Engineer: The target is a CinA C-terminal domain-containing protein from unclassified Gammaproteobacteria: MNEISQIIKKIKRLSESKKLMISSVESCTGGLISKLLTDFPGSSSFFDSAIVSYSNNSKIRLLNVSPNTLSAFGAVSDRVVIEMAENMIRISSCSIAIAVSGIMGPNSDDTDKPVGLVWICIMSSNGLCYTKSLNLKGSRKENREKTAHEGLTYLYDFLNQL

The starting design is a 64-residue minibinder: MLLIIRYDKIESDEEIVADFLIYDEDTGQYFEIIIRVRDPEDEEARELQEKLIRFIRRRARIAQ

Folding the sequences together gives this model.
């Protein structure tokens, strides 16, 4: 917990100094990334918005994710999180989007992908796209928390290199 | 310790893709990092991609 609070403070400082606004697009984390980003007063200085697109239909309706991409690669794929992030940038005022999609368990989704697979995308408005996979081994609760923690660490690493 | 198992960089008219397969010795797990430049003509994006590539290489070693 103390570690994640420090990461959030660093993200805030970097985003403010670089005049970047951040949005999140979540599925498996259920809003936990946006909750963490907004834990401190004054978060509107760097945080624009969040969408939780839990179902495949909501990814299509809310984020205009291509049905063909969902069919071809599945919701937990680098291709789908890229589209989630890209479309979030189009519809929001953000310059940076973080998108996540994953299989938290205990059961797999209806694909051959393993429980614990997660894809994270950090995308900037200039089209630079930075994706990372995770292979988590915990309980459902642990996997959701770890996804959010890793996503925010990855977001910080990305911002720190800009 | 992170080990780079495979690194590929592919340039096309549509994008420049840098793809790392990494093994984390501490967890015993593989993961992938992919950095895409979605507009190869964007010099600023290309420079940022190279910064991110160097960042990853500093934190990981190349496996044999």
């Amino acid at each position: 917990m103390n570690e994640i609070s420090q990461i959030i403070k660093k993200i805030k400082r970097l985003s403010e100094s670089k005049k970047l606004m951040i949005s999140s697009v979540e599925s498996c984390t259920g809003g936990l990334i946006s909750k963490l980003l907004t834990d401190f007063p004054g978060s509107s200085s760097f945080f624009d918005s969040a969408i939780v697109s839990y179902s495949n239909n909501s990814k299509i309706r809310l984020l205009n994710v291509s049905p063909n991409t969902l069919s071809a690669f599945g919701a937990v794929s680098d291709r789908v999180v890229i589209e989630m992030a890209e479309n979030m940038i189009r519809i929001s005022s953000c310059s940076i989007a973080i998108a996540v999609s994953g299989i938290m368990g205990p059961n797999s989704d209806d694909t051959d992908k393993p429980v614990g697979l997660v894809w994270i995308c950090i995308m900037s408005s200039n089209g630079l796209c930075y994706t990372k996979s995770l292979n988590l081994k915990g309980s459902r609760k642990e996997n959701r928390e770890k996804t959010a923690h890793e996503g925010l660490t990855y977001l910080y690493d990305f911002l720190n290199q800009l | 310790m992170l080990l780079i198992i495979r690194y590929d960089k592919i340039e096309s008219d549509e994008e420049i893709v840098a793809d790392f397969l990494i093994y984390d010795e501490d967890t015993g797990q593989y993961f992938e990092i992919i950095i895409r430049v979605r507009d190869p003509e964007d010099e600023e994006a290309r420079e940022l991609q190279e910064k991110l590539i160097r960042f990853i290489r500093r934190r990981a070693r190349i496996a044999q």

How does it sit?

Analyst: All structures and outcomes here are computed, so experiments might show something different. The binder's third strand pairs with the target's strand through backbone hydrogen bonds to C129, T131 and S133. Binder R36 and R38 form salt bridges with target D78 and E86. The binder's first helix rests L48, L52 and F55 against the target surface around L128, F158 and Q161, while its R59 pairs with target D157.

Engineer: Would E32T/R36A/R38H be a gain or a loss for binding?

Analyst: A large predicted loss. Binder E32 lay against target W119, and the arginines supplied salt bridges to D78 and E86. The variant has no reliable placement, and no single substitution can be blamed.

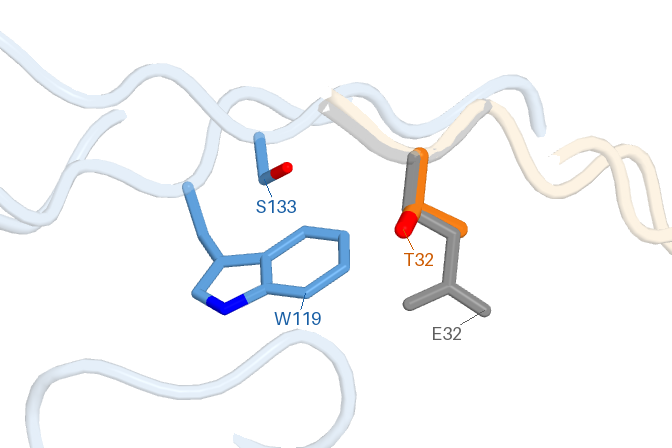
E32T overlaid on the earlier pose near target W119 and S133, with the old side chain gray, the new one orange and target residues blue. Throughout, dashed lines are the polar contacts of just the one model drawn; some don't hold up in repeat predictions, and the text doesn't count them.

Engineer: Does E32L alone push affinity up or down?

Analyst: Sharply down, in the prediction. Besides touching W119, this strand position exchanges backbone hydrogen bonds with target S133. Leucine could in principle keep both interactions, yet no convincing complex emerges, so the contacts don't explain the drop.

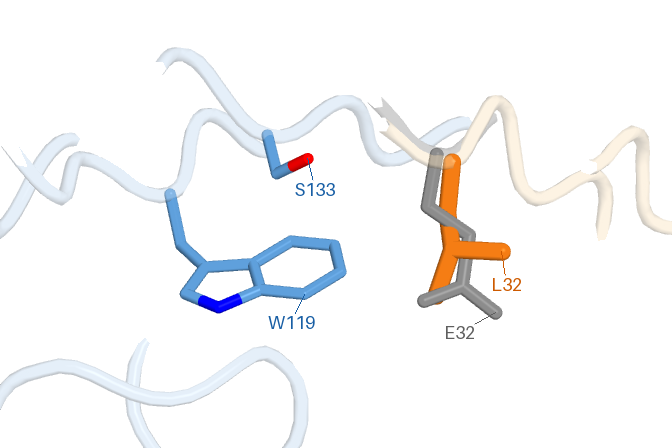
E32L overlaid on the earlier pose, beside target W119 and S133.

Engineer: How would you describe the impact of L48F?

Analyst: Strongly negative, by prediction. The helix leucine nestled against target L128 and L162, and with phenylalanine the binding pose becomes uncertain. The rigid ring may be too bulky there.

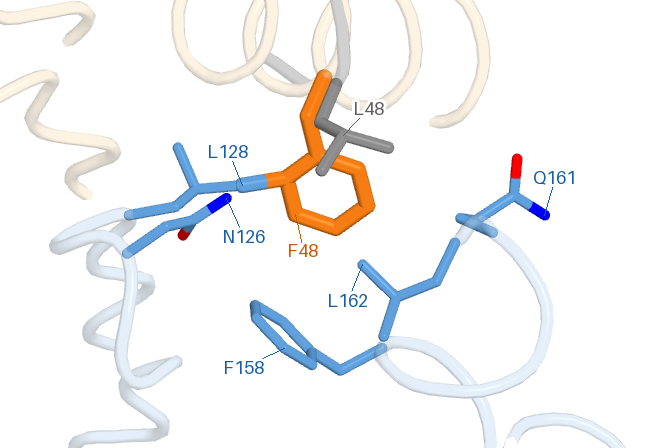
L48F among target L128, F158, Q161 and L162.

Engineer: What would you anticipate from I33Y/F55N/R59L?

Analyst: A steep predicted decline, with no dependable pose. Binder I33 touched target Y130 and K132, F55 covered D157 and Q161, and R59 paired with D157. Strand and helix change together, so their effects can't be separated.

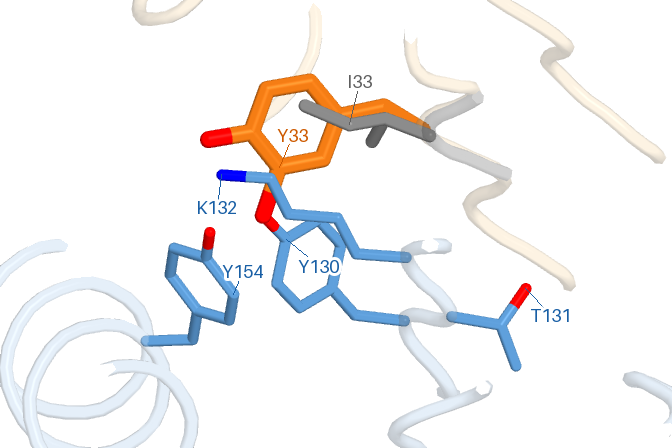
I33Y with target Y130, T131, K132 and Y154.

Engineer: Which binds more tightly, E32K/L52N/R59N or the working design?

Analyst: The working design, still the starting sequence, by a wide computed margin. The variant reverses a charge beside target W119, puts a polar amide where leucine met F158 and Q161, and removes the charge facing D157. Any of these might explain why it can't be placed reliably.

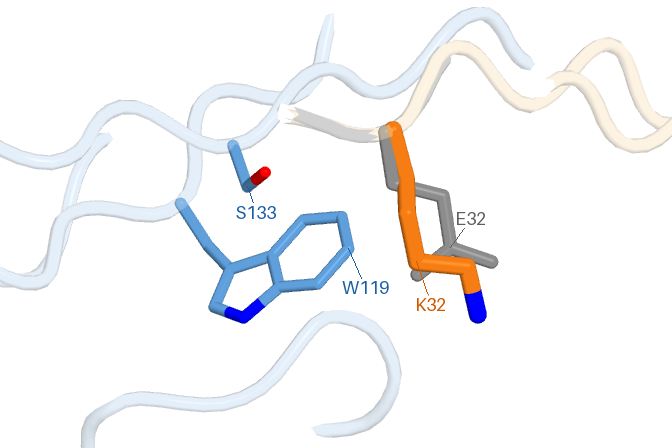
E32K overlaid on the earlier pose, near target W119 and S133.

Engineer: Predict the consequence of R36L for target engagement.

Analyst: Much weaker engagement is expected, with no clear pose. This strand arginine lies against target I82 and pairs with D78, despite the like charge of R79 nearby. Leucine offers only hydrocarbon, which suggests the salt bridge matters.

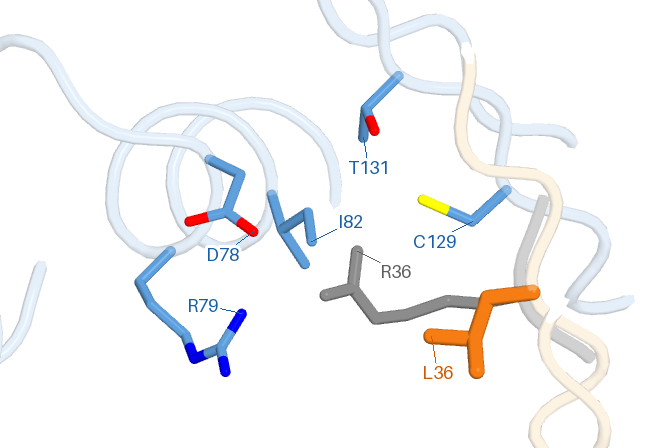
R36L near target D78, R79 and I82.

Engineer: Is R38L a gain or a loss?

Analyst: A predicted gain, and it joins the working design. This loop position gives up its salt bridge to target E86 but keeps its backbone hydrogen bond and packing with G127, while binder I35 gains contact with target L128. Closer nonpolar packing may outweigh the lost charge pair.

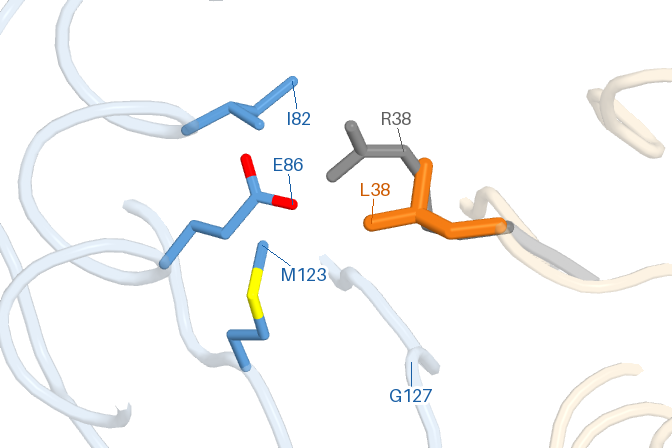
R38L with target I82, E86, M123 and G127.

Engineer: Does R36M move affinity up or down?

Analyst: Far down, as modelled, and the pose is uncertain. Methionine is long and flexible enough that it might cover target I82, but like leucine it can't pair with D78. That again points to arginine's charged tip.

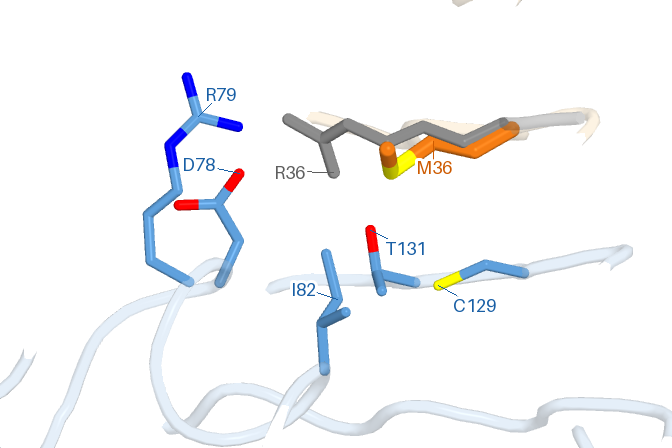
R36M overlaid on the earlier pose, near target D78, R79 and I82.

Engineer: What impact does F55Y have?

Analyst: A negative one, the prediction says. The ring still lies against target D157 and Q161, and tyrosine adds a hydrogen bond to D157. However, binder I35 loses target L128 and Y130, and binder L48 loses F158. Accommodating the hydroxyl may disturb the neighboring packing.

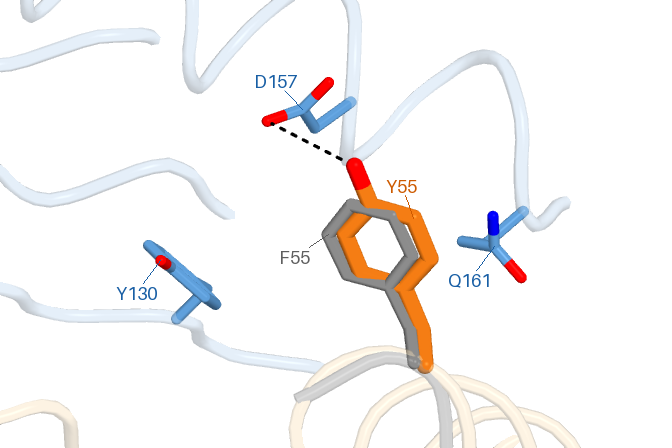
F55Y beside target Y130, D157 and Q161.

Engineer: What outcome do you expect from R59Y?

Analyst: A large predicted decline. In the current working design R59 makes no consistent target contact, and neither does tyrosine. Elsewhere, binder I35 loses target L128, and binder L48 loses F158 and Q161. The effect seems indirect, perhaps through how the helix sits.

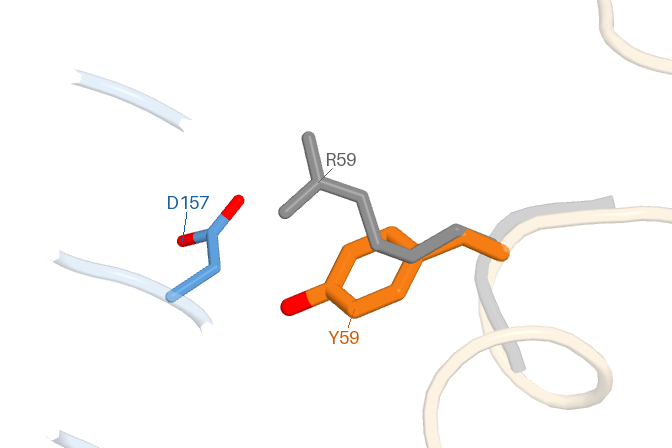
R59Y near target D157.

Engineer: Compare L52Q with the working design: which binds more tightly?

Analyst: The working design is predicted to. Its helix leucine touches target L128, Y130, F158 and Q161, whereas glutamine keeps only F158 and Q161. Binder I35 and L48 lose contacts too. A polar amide probably suits this largely hydrophobic patch poorly.

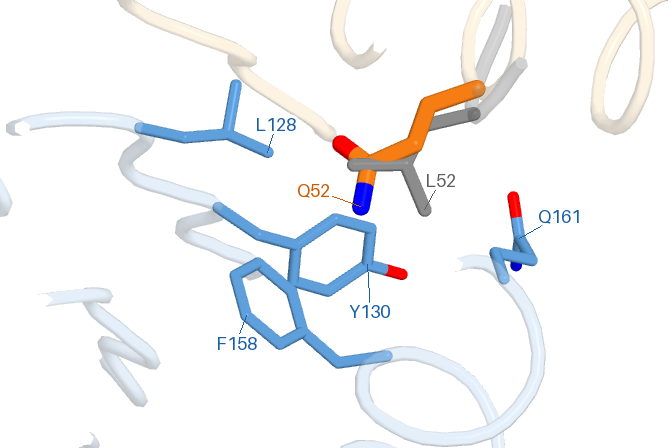
L52Q among target L128, Y130, F158 and Q161.

Engineer: What does A45D mean for engagement?

Analyst: Far weaker predicted engagement, without a trustworthy pose. This helix alanine only grazes target N126 and L128. Aspartate adds bulk and a charge that may be costly to shield from water there.

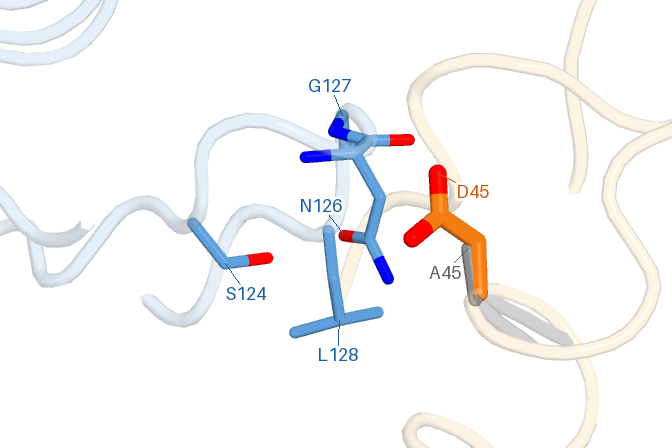
A45D overlaid on the earlier pose, near target N126, G127 and L128.

Engineer: Would Q29E be a gain or a loss?

Analyst: Neither, by prediction, so the working design keeps Q29. Glutamate retains the contact with target K137, adds a salt bridge to it and touches N135. Competition from water may leave that charge pair worth little.

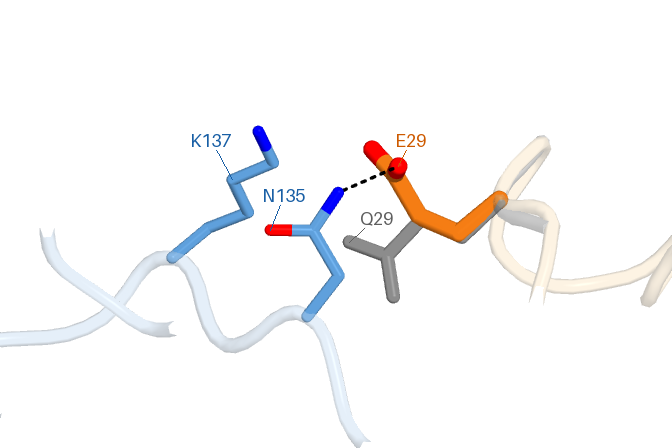
Q29E beside target N135 and K137.

Engineer: I'd welcome your opinion on whether D13E/E14K/D42N pushes affinity up or down.

Analyst: Up, in the prediction, and all three enter the working design. Binder D42 only brushed target N126, while asparagine hydrogen-bonds to its backbone, plausibly because an amide can donate where a carboxylate can't. Binder loop positions 13 and 14 make no lasting target contact before or after. The new bond could explain the gain, but this round doesn't isolate it.

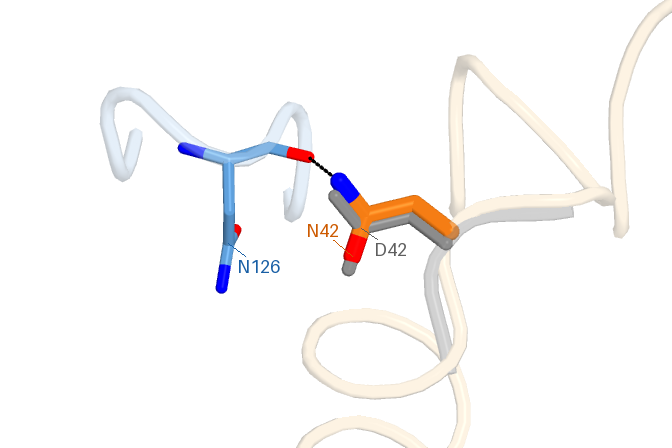
D42N beside target N126.

Engineer: How would you describe the impact of L52V?

Analyst: Very negative, as computed. Valine keeps target Y130 but no longer reaches L128, F158 or Q161. Although binder L38 picks up target C129, binder I34 loses a hydrogen bond to T131, and binder L48 loses F158 and Q161. The position apparently needs reach as well as hydrophobicity.

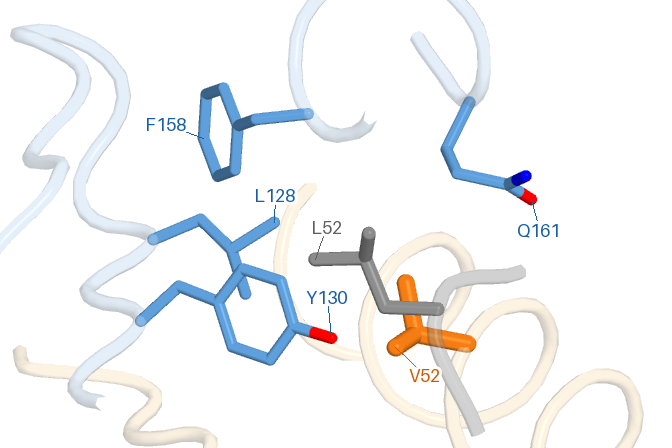
L52V among target L128, Y130, F158 and Q161.

Engineer: What would you anticipate from Y30N/L48A/R59A?

Analyst: A severe predicted decline, with no reliable placement. Binder Y30 made a backbone hydrogen bond to target N135, L48 touched L128, F158, Q161 and L162, and R59 again paired with D157. The alanines remove packing surface and charge, but each substitution's share is unknown.

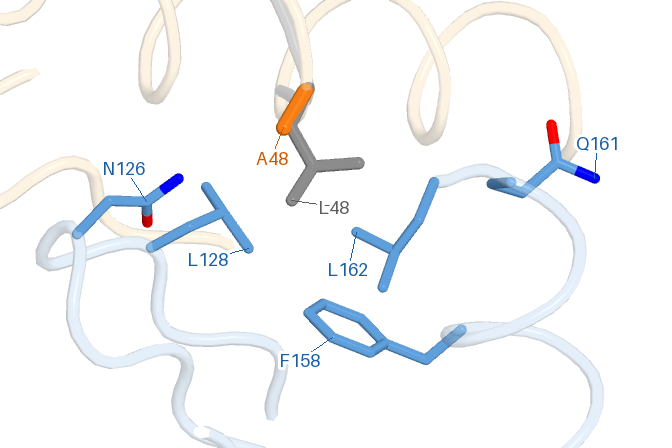
L48A overlaid on the earlier pose, among target L128, F158, Q161 and L162.

Engineer: Which design comes out best overall?

Analyst: The one carrying D13E/E14K/R38L/D42N, with a confidently modelled interface and far better predicted binding than the start: MLLIIRYDKIESEKEIVADFLIYDEDTGQYFEIIIRVLDPENEEARELQEKLIRFIRRRARIAQ

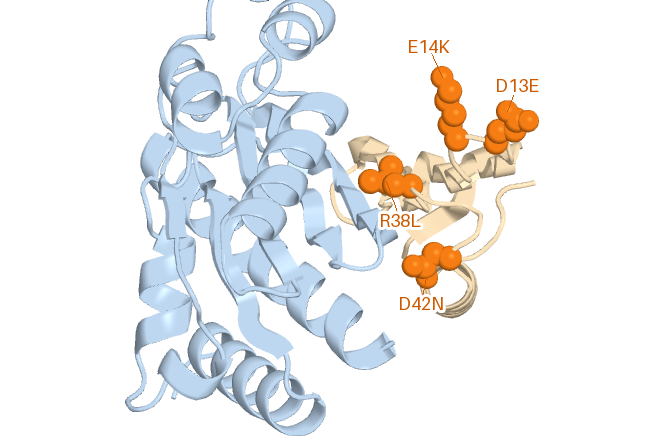
The final complex, with the target pale blue, the binder pale orange and side chains that differ from the start as orange spheres.

Engineer: What does this target want from a binder?

Analyst: The predictions favor a paired strand, with binder positions 32, 34 and 36 hydrogen-bonded to the target backbone. They prefer glutamate to leucine at 32, and arginine to leucine or methionine at 36, facing target D78. Beside the strand, they favor I35, L48 and L52 on the hydrophobic patch of target L128, Y130 and F158, with phenylalanine at 55 and arginine at 59. In the loop, they favor leucine at 38 and possibly asparagine at 42, which appears only alongside D13E/E14K.

They disfavor an aromatic ring at 48, a shorter or polar side chain at 52, aspartate at 45, and tyrosine at 55 or 59. An added polar contact is not enough in itself: the salt bridge at 29 brings no predicted benefit, and the hydrogen bond at 55 comes with lost packing and weaker predicted binding.